# Changing a minibinder's side chains against a bacterial toxin 28 domain

The target is the bacterial toxin 28 domain-containing protein from Bacillota.

Target sequence: MAGVSEELTRAQKRNVEALNNVIENNLKDHDFSGTLRDLQGNPIPKPSGGFWDHKTEMIQSYDALQGVKKGLEGSLKNPNLNSTVKEFLEAEFAKANFYINKIEELFKPFGGIR

Starting minibinder: SPFEEFLERLAKAKITRKQYKRMAKAVDETVVNLYEAADDAENKIKENPKNKKIQKIGKKIIKISKKGIKMMYKIMKVLKKAKKKLQ

Predicted complex (target, then binder):
Amino acid sequence: MAGVSEELTRAQKRNVEALNNVIENNLKDHDFSGTLRDLQGNPIPKPSGGFWDHKTEMIQSYDALQGVKKGLEGSLKNPNLNSTVKEFLEAEFAKANFYINKIEELFKPFGGIR
Amino acid sequence: SPFEEFLERLAKAKITRKQYKRMAKAVDETVVNLYEAADDAENKIKENPKNKKIQKIGKKIIKISKKGIKMMYKIMKVLKKAKKKLQ
Repeated sequence: MAGVSEELTRAQKRNVEALNNVIENNLKDHDFSGTLRDLQGNPIPKPSGGFWDHKTEMIQSYDALQGVKKGLEGSLKNPNLNSTVKEFLEAEFAKANFYINKIEELFKPFGGIR
Repeated sequence: SPFEEFLERLAKAKITRKQYKRMAKAVDETVVNLYEAADDAENKIKENPKNKKIQKIGKKIIKISKKGIKMMYKIMKVLKKAKKKLQ
């Protein structure tokens, strides 16, 4: 959204970019399936030795999402937000919450993320 | 077979420690990708219990993925032997 991007503050741009980077790089289907395997005690082995550790990476992604969520939440408390910017940031906040909830539900049967 | 000929050539190769690390990383990453492909196929089969086309294709993907994983372990076994020749 080139037009909306030009209306974002530097801090808002950083939060949106951080959100997109985490989703694109760390929250793919294999990150979730690998984490589930780890939680079940069935991690994917490395033929060279040892095992892949998807769980630790997922926890790090969860913490990053919580930070982005807090930043977006703070921005949305500004009563002077342009309505187009507000709608965009609300969609990004909902996206962050979607992944936070997805990760929490993944961990829930195994005693929660923490 | 071409694969067995490849293994024989690899077993006789003089590879450096840097080449071993690069090849081992590629094998490990291929195996994780094959596990993902098999897991995705299994999920699609489970989500589509009445779709005969999805069932057939999914089972074939799982079979091919498992075969690929066995091939990767054979390559790694040969790589470990080749590594021992270096020092």

Every structure and outcome here is computed rather than measured, with each effect judged by comparing predicted interfaces.

## D28→N and Y35→E

Together, D28→N and Y35→E are predicted to make the binder bind the target far worse. Both positions lie on the binder's second helix. D28 rests against target K46, P47 and W52 and hydrogen-bonds to the backbone and side chain of target S48, while Y35 lies against target R37, I44 and P45.

The candidate has no reliably predicted pose, so its new contacts are unknown. Asparagine replaces an acceptor oxygen with a donor group, and glutamate puts a charge where a ring was. Either could be responsible. The starting design remains the running best.

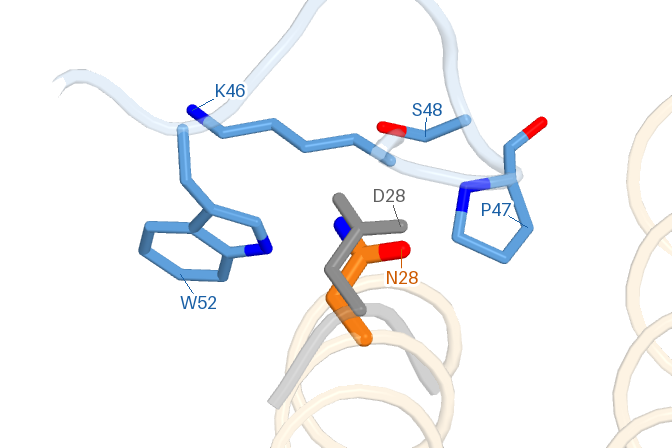
D28→N, overlaid on the earlier pose near target K46, P47, S48 and W52, with the old side chain gray, the new one orange and target residues blue. These views use one predicted model apiece and draw its polar contacts as dashes; some don't hold up in repeat predictions, and the text doesn't count them.

## E29→M and Y35→W

As far as predicted binding goes, E29→M with Y35→W is about neutral. On the binder's second helix, methionine touches target W52 as glutamate did, and tryptophan keeps tyrosine's contacts with target R37, I44 and P45. Position 35 seems to have room for a larger ring, with no evident reward. Neither change is kept.

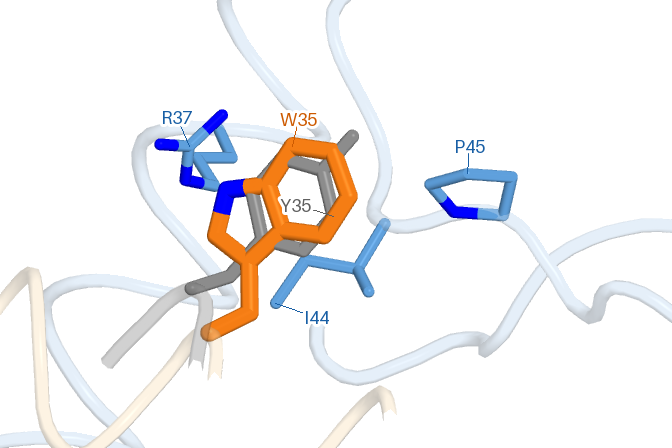
Y35→W beside target R37, I44 and P45.

## V27→T and Y73→L

Relative to the running best, V27→T with Y73→L is expected to be roughly neutral for binding. Binder positions 27, on the second helix, and 73, on the third, touch target P47 before and after, suggesting that this proline accepts some variety in its neighbors.

Elsewhere, binder E36 gains a hydrogen bond to target H54, and binder D39 touches and hydrogen-bonds to target S33. These extra contacts bring no net advantage, and the starting design stays.

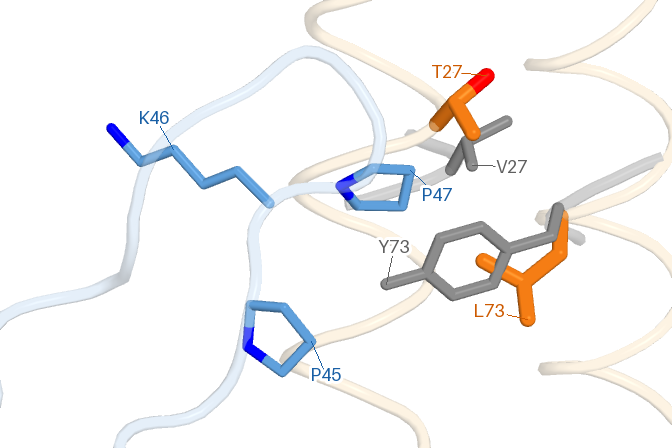
Y73→L and V27→T around target P45, K46 and P47.

## Y35→F and Y73→F

Modelled binding strength with Y35→F and Y73→F seems level with the running best. Each change removes a hydroxyl and keeps the ring. Binder F35 still meets target R37, I44 and P45, and binder F73 reaches target P45 as well as P47. The backbone of binder D28 also gains a hydrogen bond to target W52. Neither hydroxyl appears essential, but the candidate is not carried forward.

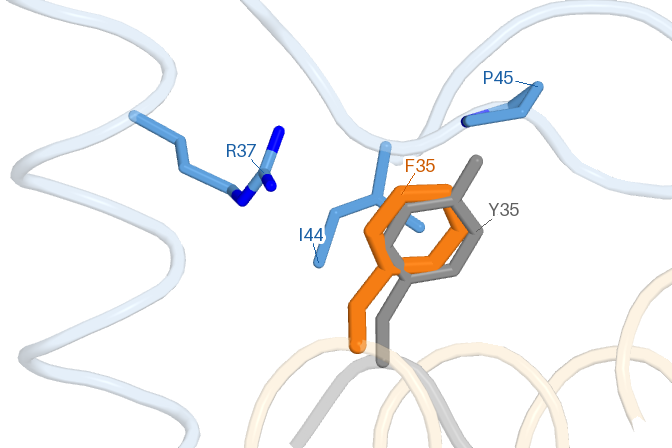
Y35→F beside target R37, I44 and P45.

## E29→K and Y73→M

E29→K and Y73→M are predicted to make the binder bind better. Binder E29 rested against target W52, which the lysine only grazes. M73 keeps the contact with target P47, and binder E36 gains a hydrogen bond to target H54.

Flexible methionine may fit the proline ring more comfortably, or the charge reversal at position 29 may help, but the two cannot be separated. The bond to H54 is a doubtful explanation, since it also appeared in a neutral candidate. Both changes enter the new running best.

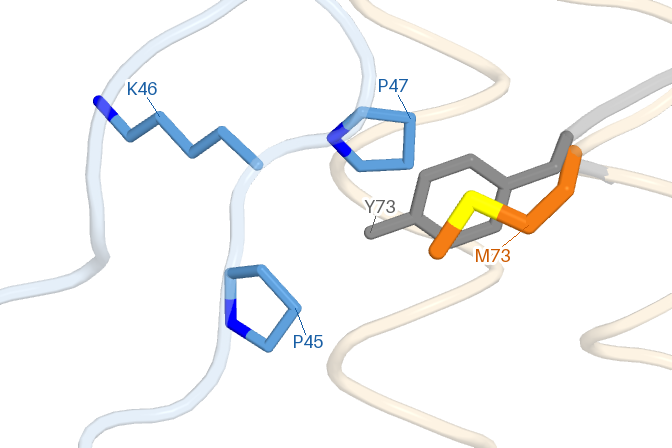
Y73→M beside target P45, K46 and P47.

## D28→E and D39→E

For predicted binding, D28→E with D39→E is highly detrimental. In the running best, binder D28 sits against target K46, P47 and S48 and hydrogen-bonds to that serine. Binder D39, further along the second helix, forms a salt bridge with target R37.

Both changes preserve the charge and add a methylene, yet the candidate cannot be placed on the target with confidence. Side-chain length probably matters at one or both sites, as hydrogen bonds depend on distance and angle. Both aspartates stay.

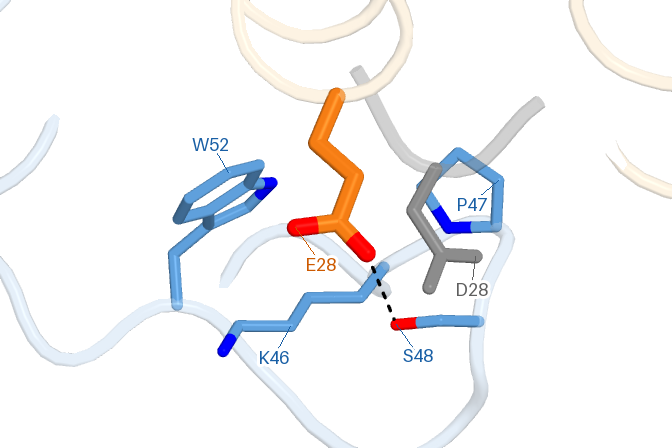
D28→E near target K46, P47, S48 and W52.

## D28→A and K29→F

Compared with the running best, D28→A with K29→F is expected to harm binding greatly. Alanine cannot reproduce the aspartate's hydrogen bonds to target S48. Phenylalanine could in principle stack on target W52, which binder K29 hardly reaches, but no trustworthy pose emerges to show this. The pair is dropped.

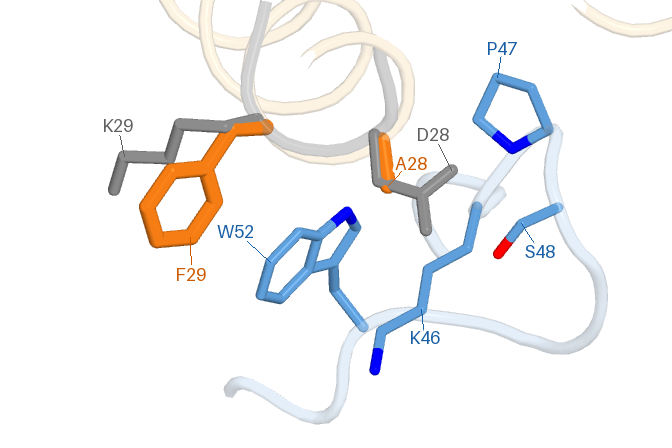
D28→A and K29→F, overlaid on the earlier pose near target K46, P47, S48 and W52.

## D28→A and K80→Y

Computed binding strength with D28→A and K80→Y is far lower than for the running best. Binder K80, on the third helix, hydrogen-bonds to the backbone of target P47 and touches S48, so it holds the same loop as binder D28. The new pose is uncertain, but losing both polar attachments plausibly releases that loop. Neither change is kept.

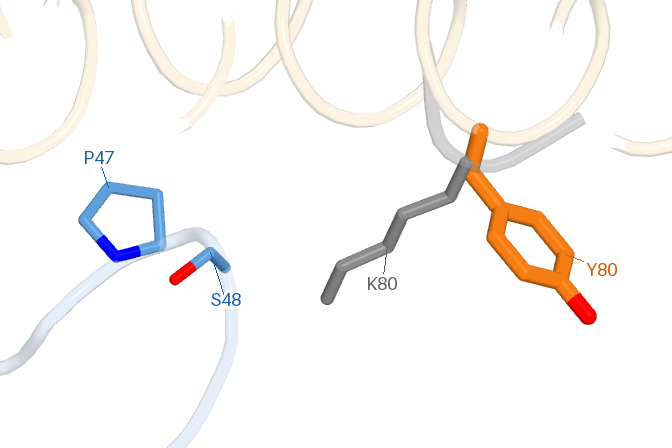
K80→Y, overlaid on the earlier pose near target P47 and S48.

## D28→S and D39→E

D28→S and D39→E make the binder bind far worse in the prediction, leaving no dependable pose. Serine can form hydrogen bonds, but it is shorter than aspartate and uncharged, so it may fail to hold target S48. The longer acid at binder position 39 could also disturb the salt bridge to target R37. The running best stands.

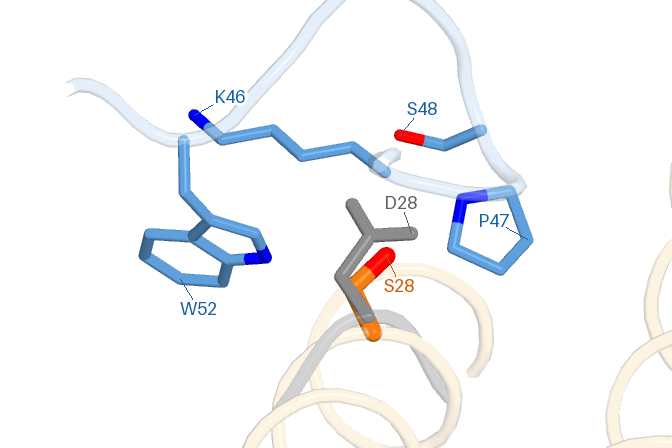
D28→S, overlaid on the earlier pose near target K46, P47, S48 and W52.

## Y35→D and M76→N

Where modelled binding is concerned, Y35→D with M76→N is severely detrimental. Binder Y35 covers target R37, I44 and P45, while M76, on the binder's third helix, lies against target P47 and S48.

Both replacements are smaller and more polar, and the candidate finds no convincing placement even with binder D28 intact. This suggests that the target loop needs nonpolar cover as well as hydrogen bonds. Both changes are discarded.

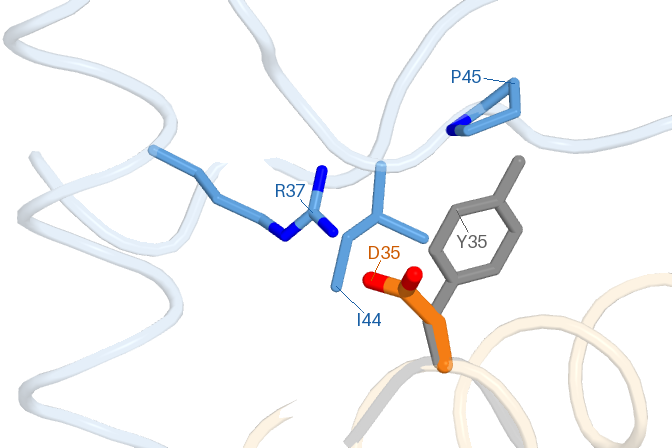
Y35→D, overlaid on the earlier pose near target R37, I44 and P45.

## D39→N and N43→Q

Relative to the running best, D39→N with N43→Q is expected to be detrimental to binding. Binder position 39 trades its salt bridge with target R37 for a hydrogen bond to target S33. Position 43, on the same binder helix, makes no consistent target contact with either side chain.

Asparagine has nearly the shape of aspartate, so the lost charge is the likeliest cause, though an indirect effect of Q43 cannot be excluded. The pair is not kept.

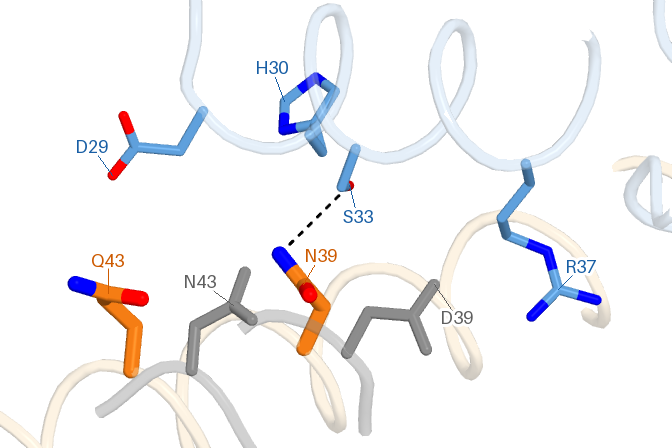
D39→N and N43→Q with target D29, H30, S33 and R37.

## V32→L and D40→S

Predicted binding strength with V32→L and D40→S is higher than for the running best. Both sit on the binder's second helix. Leucine touches target I44 and W52 as valine did, and its extra carbon may fill the space between them better. Binder D40 brushed target D29 and H30, whereas serine makes no lasting contact, possibly easing repulsion between the two acids.

Either change could supply the gain, which comes even though binder E36 loses its hydrogen bond to target H54. L32 and S40 join K29 and M73 in the running best.

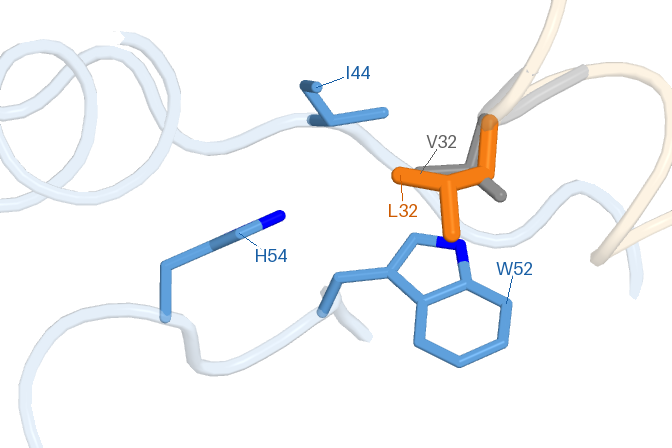
V32→L beside target I44, W52 and H54.

## V31→I and D39→Y

V31→I and D39→Y are predicted to make the binder bind far worse. I31, on the binder's second helix, keeps valine's contact with target P47. Binder Y39 settles against target D29 and S33, and the salt bridge to target R37 disappears. A new hydrogen bond from the backbone of binder D28 to target W52 does not compensate.

As with D39→N, the missing charge is a reasonable suspect, although added bulk at either position may contribute. The running best is unchanged.

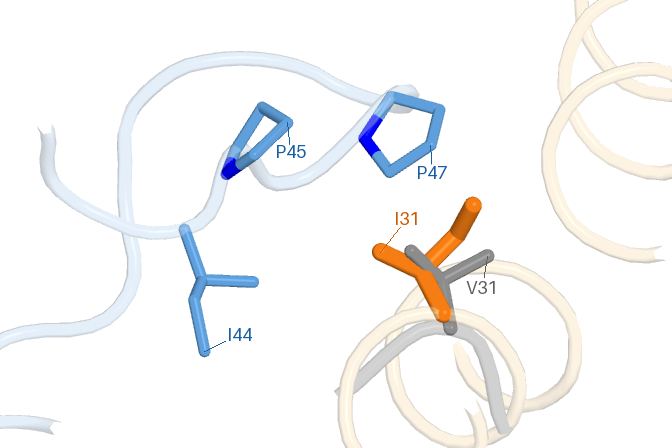
V31→I beside target I44, P45 and P47.

## V27→I and D28→Y

In terms of computed binding, V27→I with D28→Y is very damaging, and the pose is unresolved. Binder V27 touched target P47, next to the hydrogen bonds between binder D28 and target S48. Isoleucine is a modest enlargement, whereas tyrosine replaces a compact carboxylate with a large ring that may crowd the loop. Neither is carried forward.

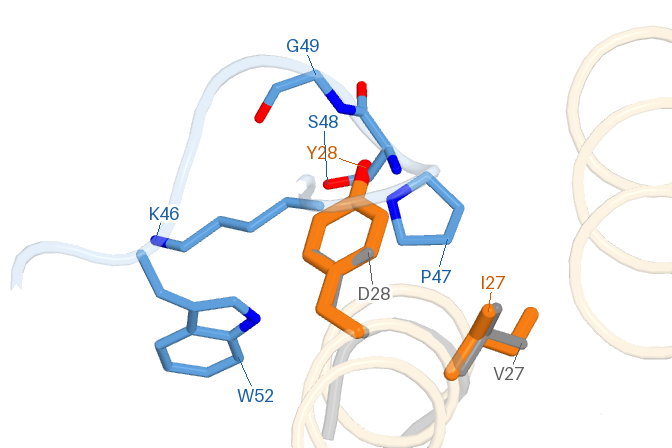
D28→Y and V27→I, overlaid on the earlier pose near target K46, P47, S48, G49 and W52.

## D28→K and K80→A

Against the running best, D28→K with K80→A is expected to weaken binding sharply. Lysine cannot accept the hydrogen bonds that aspartate can take from target S48, and it would bring a positive charge near target K46. Alanine removes the amine with which binder K80 reached the backbone of target P47. Without a reliable pose, these explanations remain inferences. The pair is dropped.

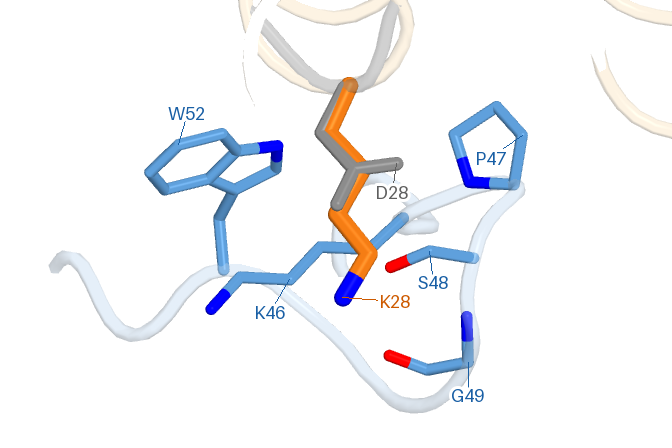
D28→K, overlaid on the earlier pose near target K46, P47, S48, G49 and W52.

## D28→T and D39→E

Modelled binding strength with D28→T and D39→E seems far lower than for the running best, and the binder's placement is again uncertain. Like serine, threonine offers a hydroxyl that may be a poor substitute for the carboxylate at target S48. Glutamate could still pair with target R37, but it has appeared only alongside changes to binder D28, so its own effect is unknown. Neither change is kept.

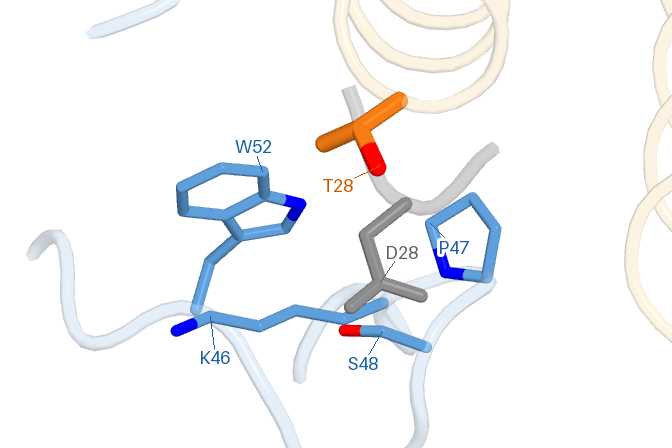
D28→T near target K46, P47, S48 and W52.

## The resulting design and what the target wants

The best design overall carries E29→K, V32→L, D40→S and Y73→M, and is predicted to bind better than the start.

Final sequence: SPFEEFLERLAKAKITRKQYKRMAKAVDKTVLNLYEAADSAENKIKENPKNKKIQKIGKKIIKISKKGIKMMMKIMKVLKKAKKKLQ

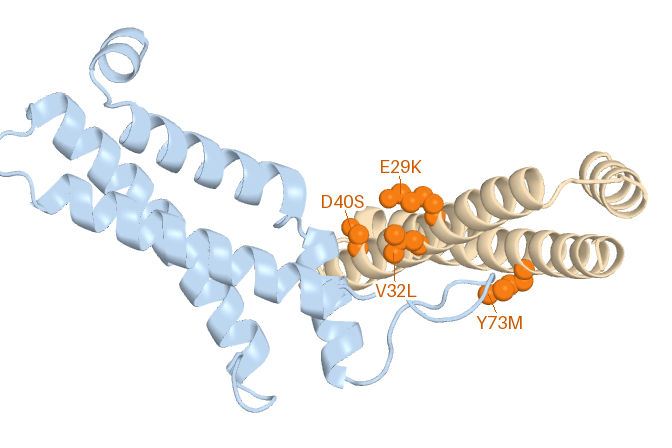
The final complex, with the target pale blue, the binder pale orange and side chains that differ from the start as orange spheres.

The predictions favor a binder that holds the target loop around P47 and S48 with precise polar contacts. Binder D28 hydrogen-bonds to target S48, and binder K80 to the backbone of target P47. Every candidate replacing D28 fares far worse, which argues for keeping aspartate, although each also carries a second change. K80 changes only together with D28, so its importance is less certain. At binder position 39, the favored residue is an aspartate paired with target R37.

Around these contacts, the predictions favor nonpolar packing. Binder position 35 suits an aromatic ring over target R37, I44 and P45, with tyrosine, phenylalanine and tryptophan all tolerated. Binder V27, V31, M73 and M76 surround target P47, L32 meets target I44 and W52, and E36 hydrogen-bonds to target H30. The predicted gains belong to pairs, K29 with M73 and L32 with S40, each of which removes an acid and adjusts a packing residue.

The changes to avoid, on these predictions, are replacing binder D28 even with a close relative, removing the negative charge at position 39, and putting small polar residues at positions 35 and 76 together.